Side-chain replacements in a minibinder against GreA

The binder covered a surface of the bacterial transcription elongation factor GreA built mostly from strands and loops, where nonpolar side chains lay beside a cluster of acidic ones. The starting design, 64 residues in three helices, met this surface chiefly through its second helix. All structures and binding effects described here were predicted by computation rather than measured at the bench.

Target sequence: MSNDSMLSQEGFDKLTKELEFLKGPERQRIAENIREAKSHGDLKENAMYHEAKLNQTRLESRIAELERVLMHAQIIDMEHEEGTAHLGSKIVLEDLEWGDKMKIELVGAFEADPINDLISVAAPMGAALLGKRAGEEIEVEAPAGTQKYKILSVD

Starting binder sequence: SEIEEIEAEIADLIIRILDLQGVTDPEIKKKAVMRAWVMSDPKEKKELAEELRVELKELEEENQ

Co-folded model of the target and the binder:
């Protein structure tokens, strides 16, 4: 059983909705695009057909990935003290070096997307935030030194 | 180590992307690099480096 299959209930529900969309409406839409592309006659030279087949491959790959993750999912339903950071928390931080504010969400490793502020609990910042409350400061180690943040709110 | 090499590559890629986008303030570059490092786990750092390579290539093609 893989640790990459650990999800919050909210994460599980979100991926389940995506899978349903991909297996229903999106699969049908791509199948229709392939049928329309075939109506042009020359399948080997038809750019529309080749693009549609590529999209079908991407779709089926994503479906297979989601089915695997959800089949082996282990929903983490941890009790936590009210106001403390946990899997699923939305946190506002102040960067104590540069003074600006950040809003992030703590997620599991499969859901992580740091460019969109979805921070894995396994990342240095995420690990430092677990169990902390608004008003606390955290120190996060990085190659160029330690960075400090202040927790402004935890939802 | 492999992770240290990836972290150095991430820094190089971010700085080059910001240069191409006209960002000259070294503090903005430092901030972007630091955040990439602290906000990603080792698996995500490998994926991030790949994404940054693609983004850099696209930006280089746009500037030609």
């Amino acid at each position: 059983m893989s640790n990459d299959s650990m999800l919050s209930q909210e994460g599980f529900d979100k991926l389940t909705k995506e899978l349903e969309f991909l297996k229903g409406p999106e699969r049908q839409r791509i199948a229709e695009n392939i049928r329309e592309a075939k109506s042009h006659g020359d399948l080997k030279e038809n750019a529309m057909y080749h693009e549609a087949k590529l999209n079908q491959t991407r779709l089926e790959s994503r479906i297979a990935e989601l089915e695997r993750v959800l089949m082996h999912a282990q929903i983490i339903d941890m009790e936590h003290e009210e106001g403390t950071a946990h899997l699923g928390s939305k946190i506002v931080l102040e960067d104590l070096e540069w003074g600006d504010k950040m809003k992030i969400e703590l997620v599991g490793a499969f859901e992580a997307d740091p460019i969109n502020d979805l921070i894995s609990v396994a990342a240095p910042m995420g690990a430092a935030l677990l169990g902390k409350r608004a008003g606390e400061e955290i120190e996060v180690e990085a190659p160029a030194g330690t960075q400090k943040y202040k927790i402004l709110s935890v939802d | 180590s492999e992770i240290e090499e990836i972290e150095a590559e991430i820094a190089d890629l971010i700085i080059r992307i910001l240069d191409l986008q006209g960002v000259t303030d070294p503090e903005i570059k430092k901030k972007a690099v630091m955040r990439a490092w602290v906000m990603s786990d080792p698996k995500e750092k490998k994926e991030l480096a790949e994404e940054l390579r693609v983004e850099l290539k696209e930006l280089e093609e746009e500037n030609q």

Replacements always refer to the binder, and each mutant was built from, and compared with, the best design so far.

1. In E7R/R35K/E44S, the original Glu7 and Glu44 had rested on target Pro143 and Pro114, while Arg35 had formed salt bridges with target Asp95 and Asp100. Computed binding fell sharply, and no reliable complex emerged. Lysine kept the positive charge but may have spanned the aspartates less well than arginine's broad guanidinium group.

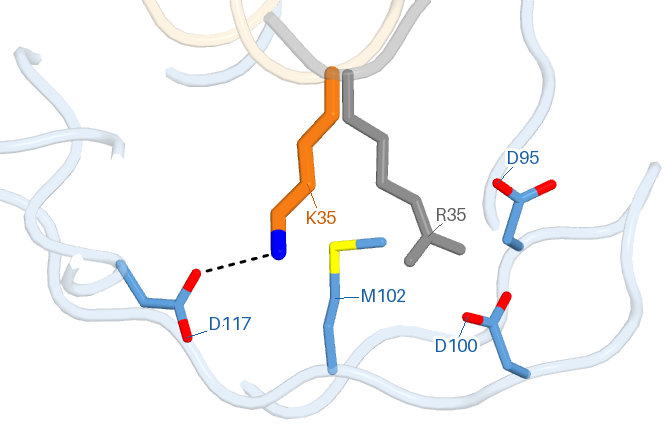
R35K near target Asp95, Asp100 and Met102, with the old side chain gray, the new one orange and target residues blue. Each close-up shows one of several predicted models, with close polar atoms joined by dashes; the text goes by what most predictions agree on, which may be fewer bonds.

2. E27A/K31Y/W37S/E44R altered Glu27, hydrogen-bonded to target Trp98; Lys31, paired with target Asp100; Trp37, lying across target Ala142, Pro143 and Ala144; and Glu44, beside target Pro114. The combination was predicted to be strongly deleterious. The binder's placement became uncertain, plausibly because a salt bridge and a broad aromatic surface were removed together.

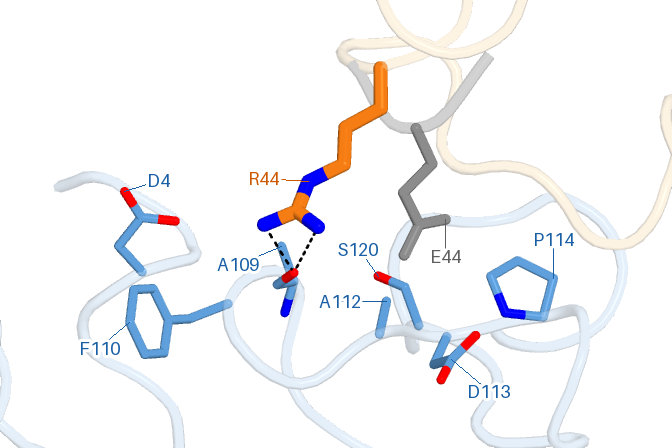
E44R beside target Ala109, Ala112 and Pro114.

3. The mutant E7D/E27F/K31R/L48M changed Glu7 at target Pro143, Glu27 and Lys31 at target Trp98, and Leu48, which had no lasting target contact. Computed binding went down. Asp7 and Arg31 preserved their predecessors' contacts and Met48 reached target Pro114, but Phe27 only grazed Trp98. Loss of the Glu27 hydrogen bond may have contributed.

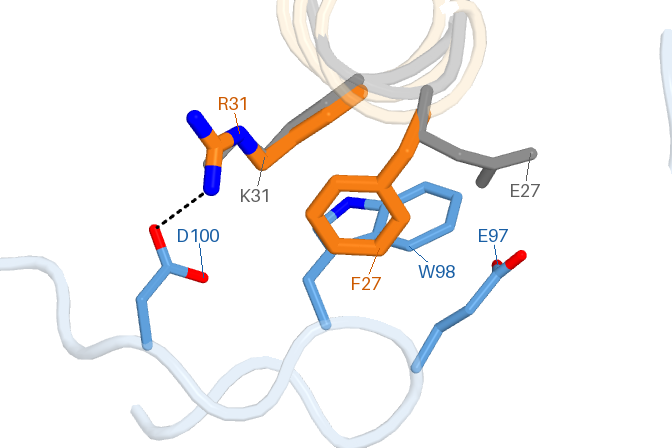
K31R and E27F near target Glu97, Trp98 and Asp100.

4. E7I/E27D/K30F replaced Glu7, on target Pro143, together with Glu27 and Lys30, both touching target Trp98. A large drop in computed binding followed, leaving no dependable binding geometry. Although phenylalanine can pack against tryptophan, it lacked the positive charge that probably suited the neighbouring target Glu97.

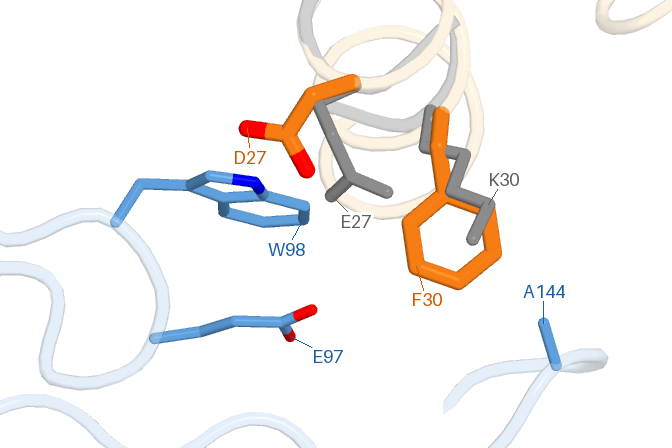
K30F and E27D, overlaid on the earlier pose, near target Glu97, Trp98 and Ala144.

5. Before A8E/V38A/M39F/S40P, Val38 had packed against target Met125 and Val140, and Met39 against target Met102, Ile119 and Met125. Ser40 had brushed target Pro114, and Ala8 had no stable target contact. The set was predicted to be highly deleterious and gave no trustworthy complex. Alanine may have underfilled the nonpolar patch, while proline could have distorted the loop after the binder's second helix.

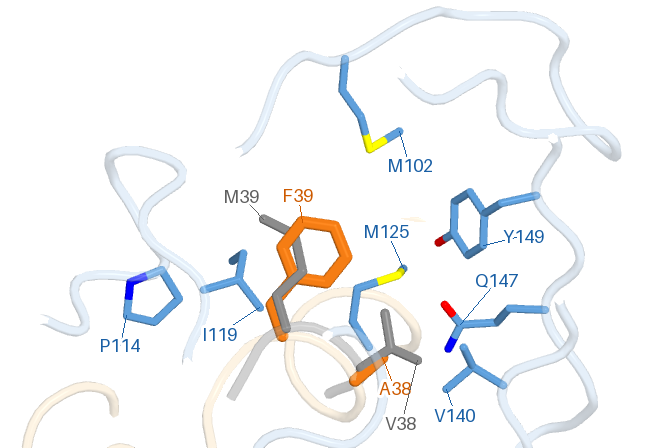
M39F and V38A among target Met102, Ile119, Met125 and Val140.

6. E7D/K30N/E51L shortened Glu7 and Lys30, which had lain against target Pro143 and Trp98 respectively, and replaced Glu51, which had no persistent target partner. Computed binding went down steeply, and the binder could not be placed with confidence. Short, neutral asparagine was perhaps a poor substitute for a long cationic chain along the tryptophan ring.

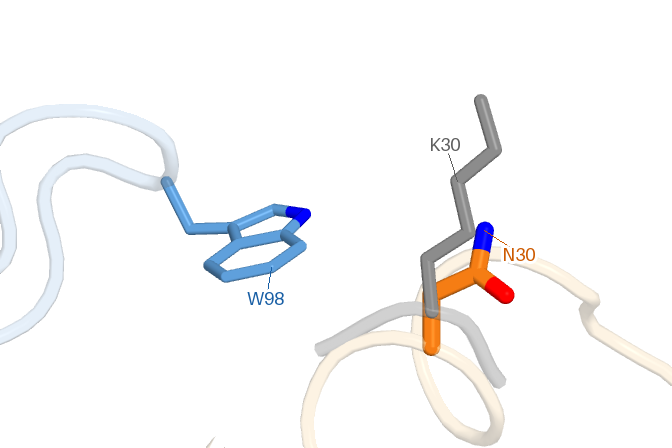
K30N beside target Trp98.

7. K30Q/R35K/L48A/E51D combined changes to Lys30, on target Trp98, and Arg35, bridging target Asp95 and Asp100, with changes to Leu48 and Glu51, neither steadily touching the target. The predicted effect was severely deleterious. No convincing complex formed, possibly because both basic residues facing the acidic cluster had been disturbed.

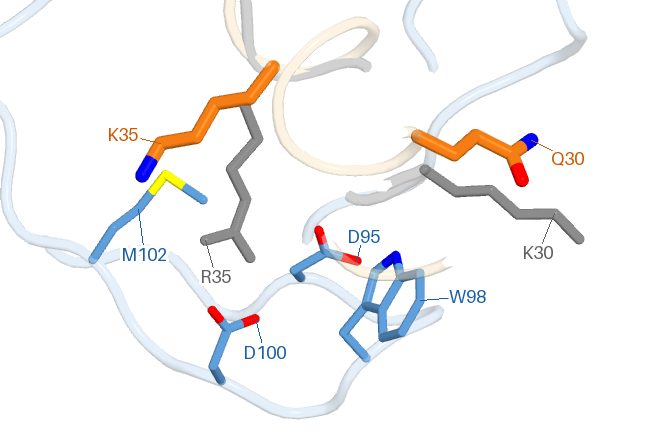
R35K and K30Q near target Asp95, Trp98, Asp100 and Met102.

8. K30L/M34F/R35E/V38I ran along the binder's second helix. Lys30 had touched target Trp98; Met34, target Trp98, Ala142 and Gln147; Arg35, the target's Asp95 and Asp100; and Val38, target Met125 and Val140. Computed binding dropped heavily, with no well-defined arrangement of the chains. Glutamate would be expected to repel the aspartates, and the bulkier Phe34 and Ile38 may have added crowding.

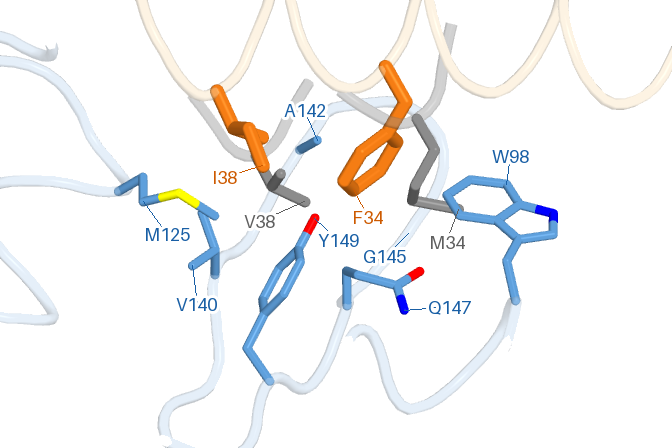
V38I and M34F near target Trp98, Met125, Val140 and Gln147.

9. M39Y/D41G/K43R replaced Met39, packed against target Met102, Ile119 and Met125; Asp41, hydrogen-bonded to target Ser120; and Lys43, paired with target Asp4. Computed binding went up, and this mutant became the best design so far. Tyr39 kept Met102 and Ile119 and exchanged Met125 for target Ile104 and Pro114, while Gly41 only skimmed the surface. Arg43 hydrogen-bonded to the backbone of target Ala109 and Ala112. That anchorage may have outweighed the lost polar contacts, although no replacement was tested alone.

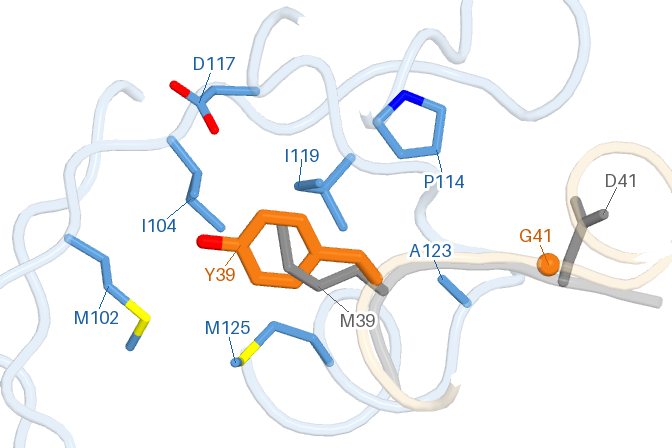
M39Y and D41G near target Met102, Ile104, Pro114, Ile119 and Ala123.

10. K31V/W37R/R43M/E44L altered Lys31 at target Asp100, Trp37 at target Ala142 to Ala144, Arg43 at the backbone of target Ala109 and Ala112, and Glu44 at target Ala112 and Pro114. It was predicted to be strongly deleterious, and the binding mode was unresolved. Valine and methionine could not reproduce the polar bonds, and arginine probably suited the nonpolar loop less than an aromatic ring did.

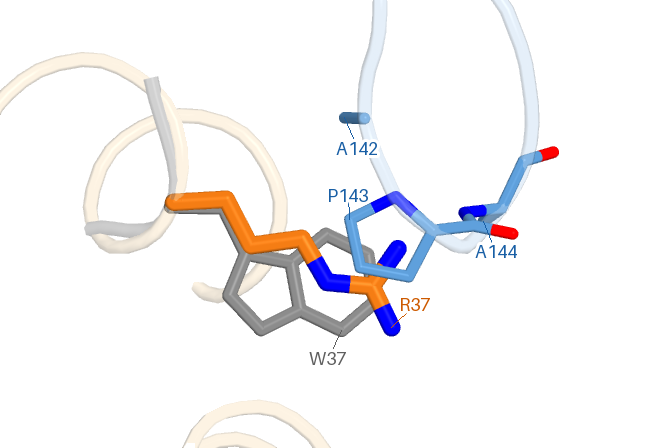
W37R, overlaid on the earlier pose, beside target Ala142, Pro143 and Ala144.

11. In E27H/K31Y/W37I/Y39G, the outgoing Glu27 and Lys31 had contacted target Trp98, Trp37 had covered the target's Pro143 loop, and Tyr39 had lain against target Met102, Ile104, Pro114 and Ile119. Computed binding decreased greatly, without a credible complex. Shrinking Trp37 and removing the Tyr39 side chain presumably sacrificed much buried surface.

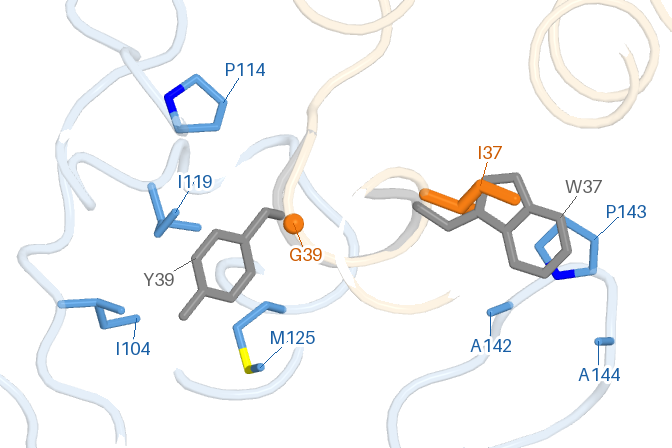
Y39G and W37I, overlaid on the earlier pose, near target Ile104, Ile119 and Pro143.

12. E7Y/W37V/Y39I/S40W changed Glu7 and Trp37 at the target's Pro143 loop, Tyr39 in the patch around target Ile119, and Ser40, lightly touching target Pro114. The result was a large fall in computed binding. Tyr7 still met Pro143 and Trp40 packed on target Pro114 and Ile115, but Val37 retained only target Ala142 and Ile39 missed target Met102. Binder Arg43 also lost its bond to target Ala109. The short, branched side chains apparently covered too little of the target.

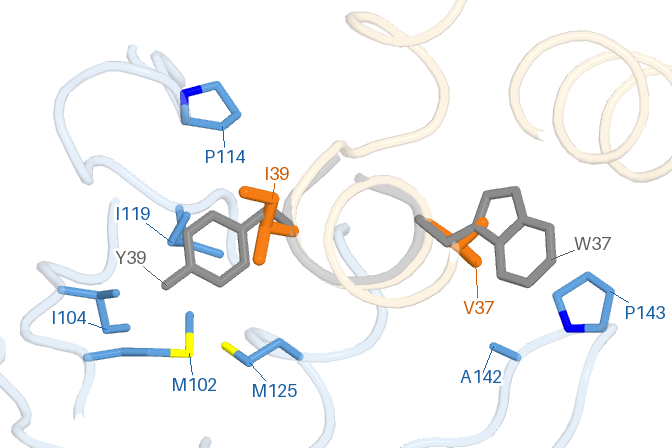
Y39I and W37V near target Met102, Ile119, Ala142 and Pro143.

13. E7L/E27D/Y39M/P42E replaced Glu7 on target Pro143, Glu27 at target Trp98, Tyr39 near target Ile119, and Pro42, which had grazed target Ala122. The mutant was predicted to be deleterious. Leu7 kept Pro143, Met39 resumed its original packing, and Glu42 found no steady partner. Asp27 touched Trp98 without a hydrogen bond, and binder Met34 shifted from that ring toward target Ala144, suggesting that a looser hold on Trp98 contributed.

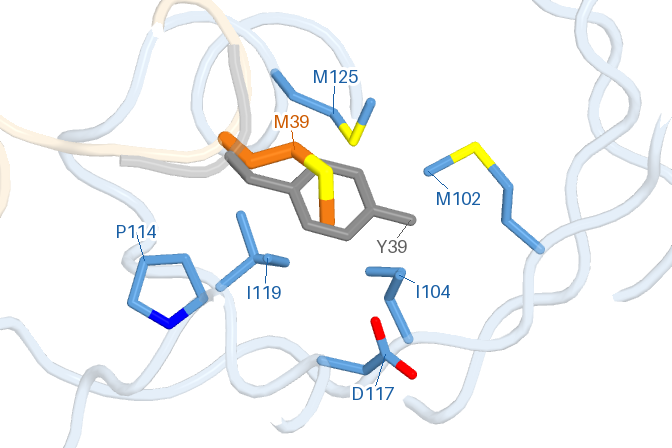
Y39M among target Met102, Ile104, Pro114, Ile119 and Met125.

14. E27K/Y39K/R43K/E44Q altered Glu27 at target Trp98, Tyr39 in the nonpolar patch, Arg43 on the backbone of target Ala109 and Ala112, and Glu44 on target Ala112 and Pro114. Computed binding declined. Lys39 paired with target Asp117 but lacked the Met102 contact, Lys43 turned to target Asp4, and Gln44 bonded to the Ala109 backbone. Lys27 no longer hydrogen-bonded to Trp98, and binder Lys30 lost both that ring and a salt bridge with target Glu97. The new polar contacts seemingly did not compensate.

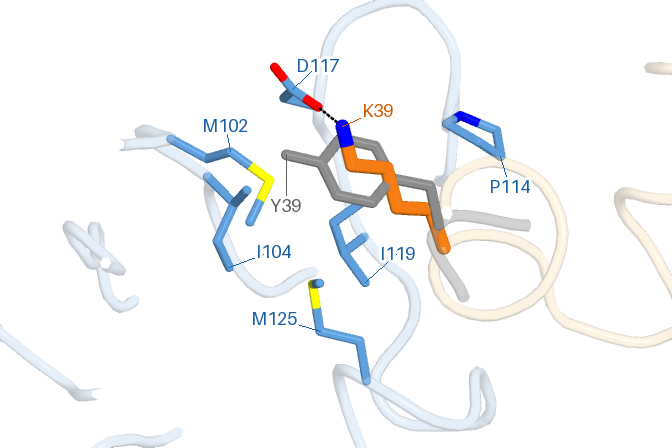
Y39K near target Met102, Asp117, Ile119 and Met125.

15. K30R/W37Y/Y39M/S40R replaced Lys30, engaged with target Glu97 and Trp98; Trp37, over target Ala142 to Ala144; Tyr39, near target Ile119; and Ser40, at the edge of target Pro114. The combination was predicted to be beneficial and was carried forward as the best design so far. Arg30 kept the lysine's contacts and added a hydrogen bond to the Ala144 backbone. Tyr37 lay on target Pro124, Ala142 and Pro143, Met39 returned to target Met102, Ile119 and Met125, and Arg40 packed on Pro114. The added bond and proline packing may explain the gain, since Y39M had also appeared in the deleterious mutant 13.

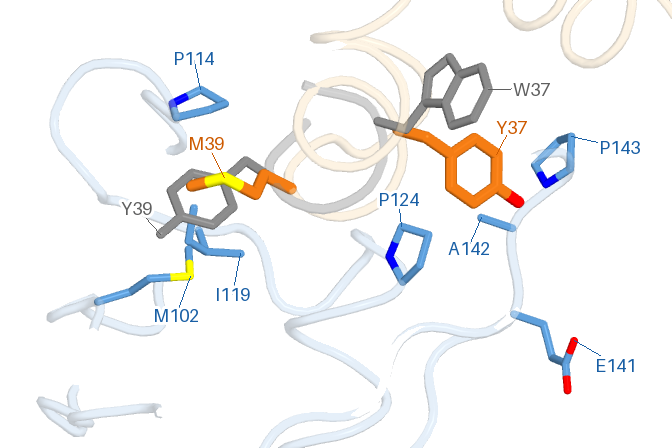
Y39M and W37Y near target Met102, Ile119, Pro124 and Pro143.

16. K31Q/M34L/R35I/Y37S changed Lys31 and Arg35, both paired with target Asp100; Met34, stretching from target Trp98 to Gln147; and Tyr37, on target Pro124 and Pro143. Computed binding went far down. Gln31 hydrogen-bonded to target Asp95 and Trp98, but Ile35 made no lasting contact, Leu34 lost Trp98 and Ala142, and Ser37 scarcely reached the prolines. Losing salt bridges and packing together was the likely cause.

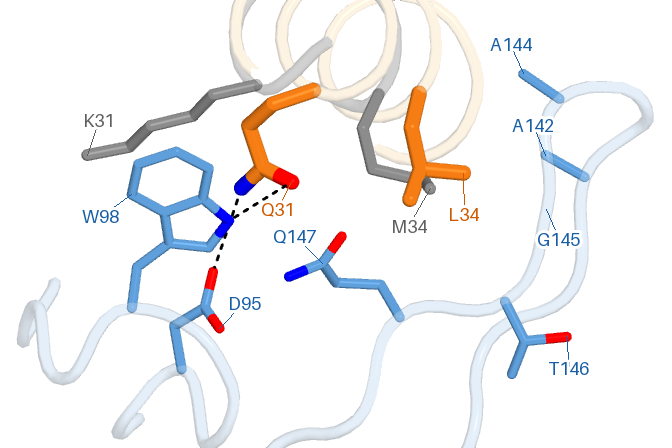
M34L and K31Q near target Asp95, Trp98, Ala142 and Gln147.

17. Y37P/R40M/G41D/R43I replaced Tyr37 on target Pro124 and Pro143, Arg40 on target Pro114, Gly41 near target Ala122 and Ala123, and Arg43 on the backbone of target Ala109 and Ala112. It was predicted to be highly deleterious, and no reliable complex was obtained. Proline probably disrupted the binder's helix, while isoleucine offered no side-chain hydrogen bonds.

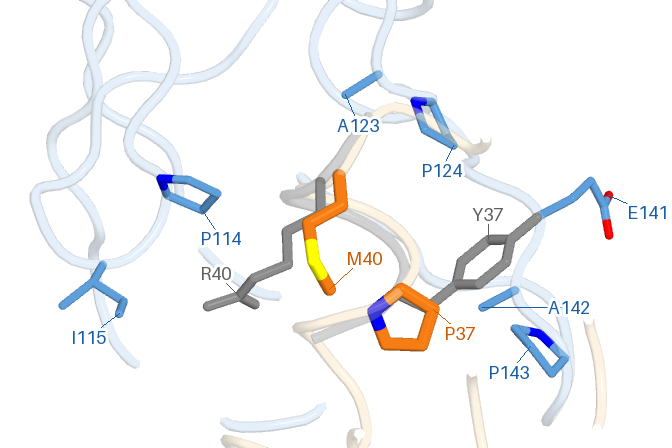
Y37P and R40M near target Pro114, Pro124 and Pro143.

Mutant 15 was the best design overall, with a confidently modelled interface and much higher computed binding than the start. It carried K30R/W37Y/S40R/D41G/K43R, position 39 having reverted to methionine.

Final binder sequence: SEIEEIEAEIADLIIRILDLQGVTDPEIKRKAVMRAYVMRGPREKKELAEELRVELKELEEENQ

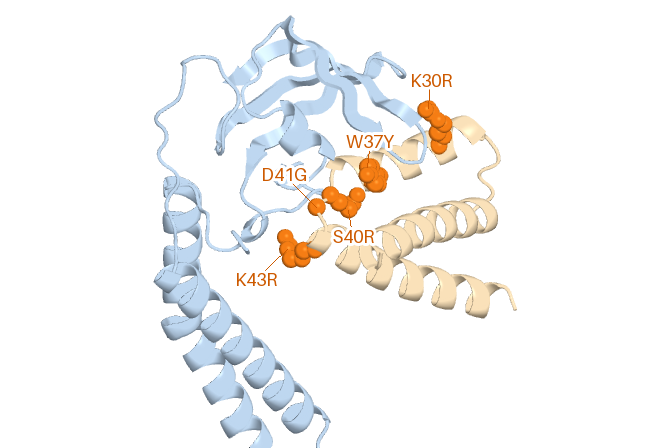
The final complex, with the target pale blue, the binder pale orange and side chains differing from the start as orange spheres.

Because replacements always came in groups, the preferences of individual positions remained inferences. At the target's acidic cluster of Asp95, Glu97 and Asp100, the predictions favored long basic side chains: binder Arg30, Lys31 and Arg35, with Glu27 hydrogen-bonding to the adjacent target Trp98. In the nonpolar centre they favored binder Met34 and Val38, an aromatic residue at 37 over target Pro143, and methionine or tyrosine at 39 against target Met102 and Ile119. Toward the target's Pro114 loop they favored binder Arg40, Arg43 and Glu44, accompanied by Gly41. They disfavored neutral or acidic residues facing the acidic cluster, lysine at 35, non-aromatic residues at 37, glycine or short branched residues at 39, and nonpolar residues at 43.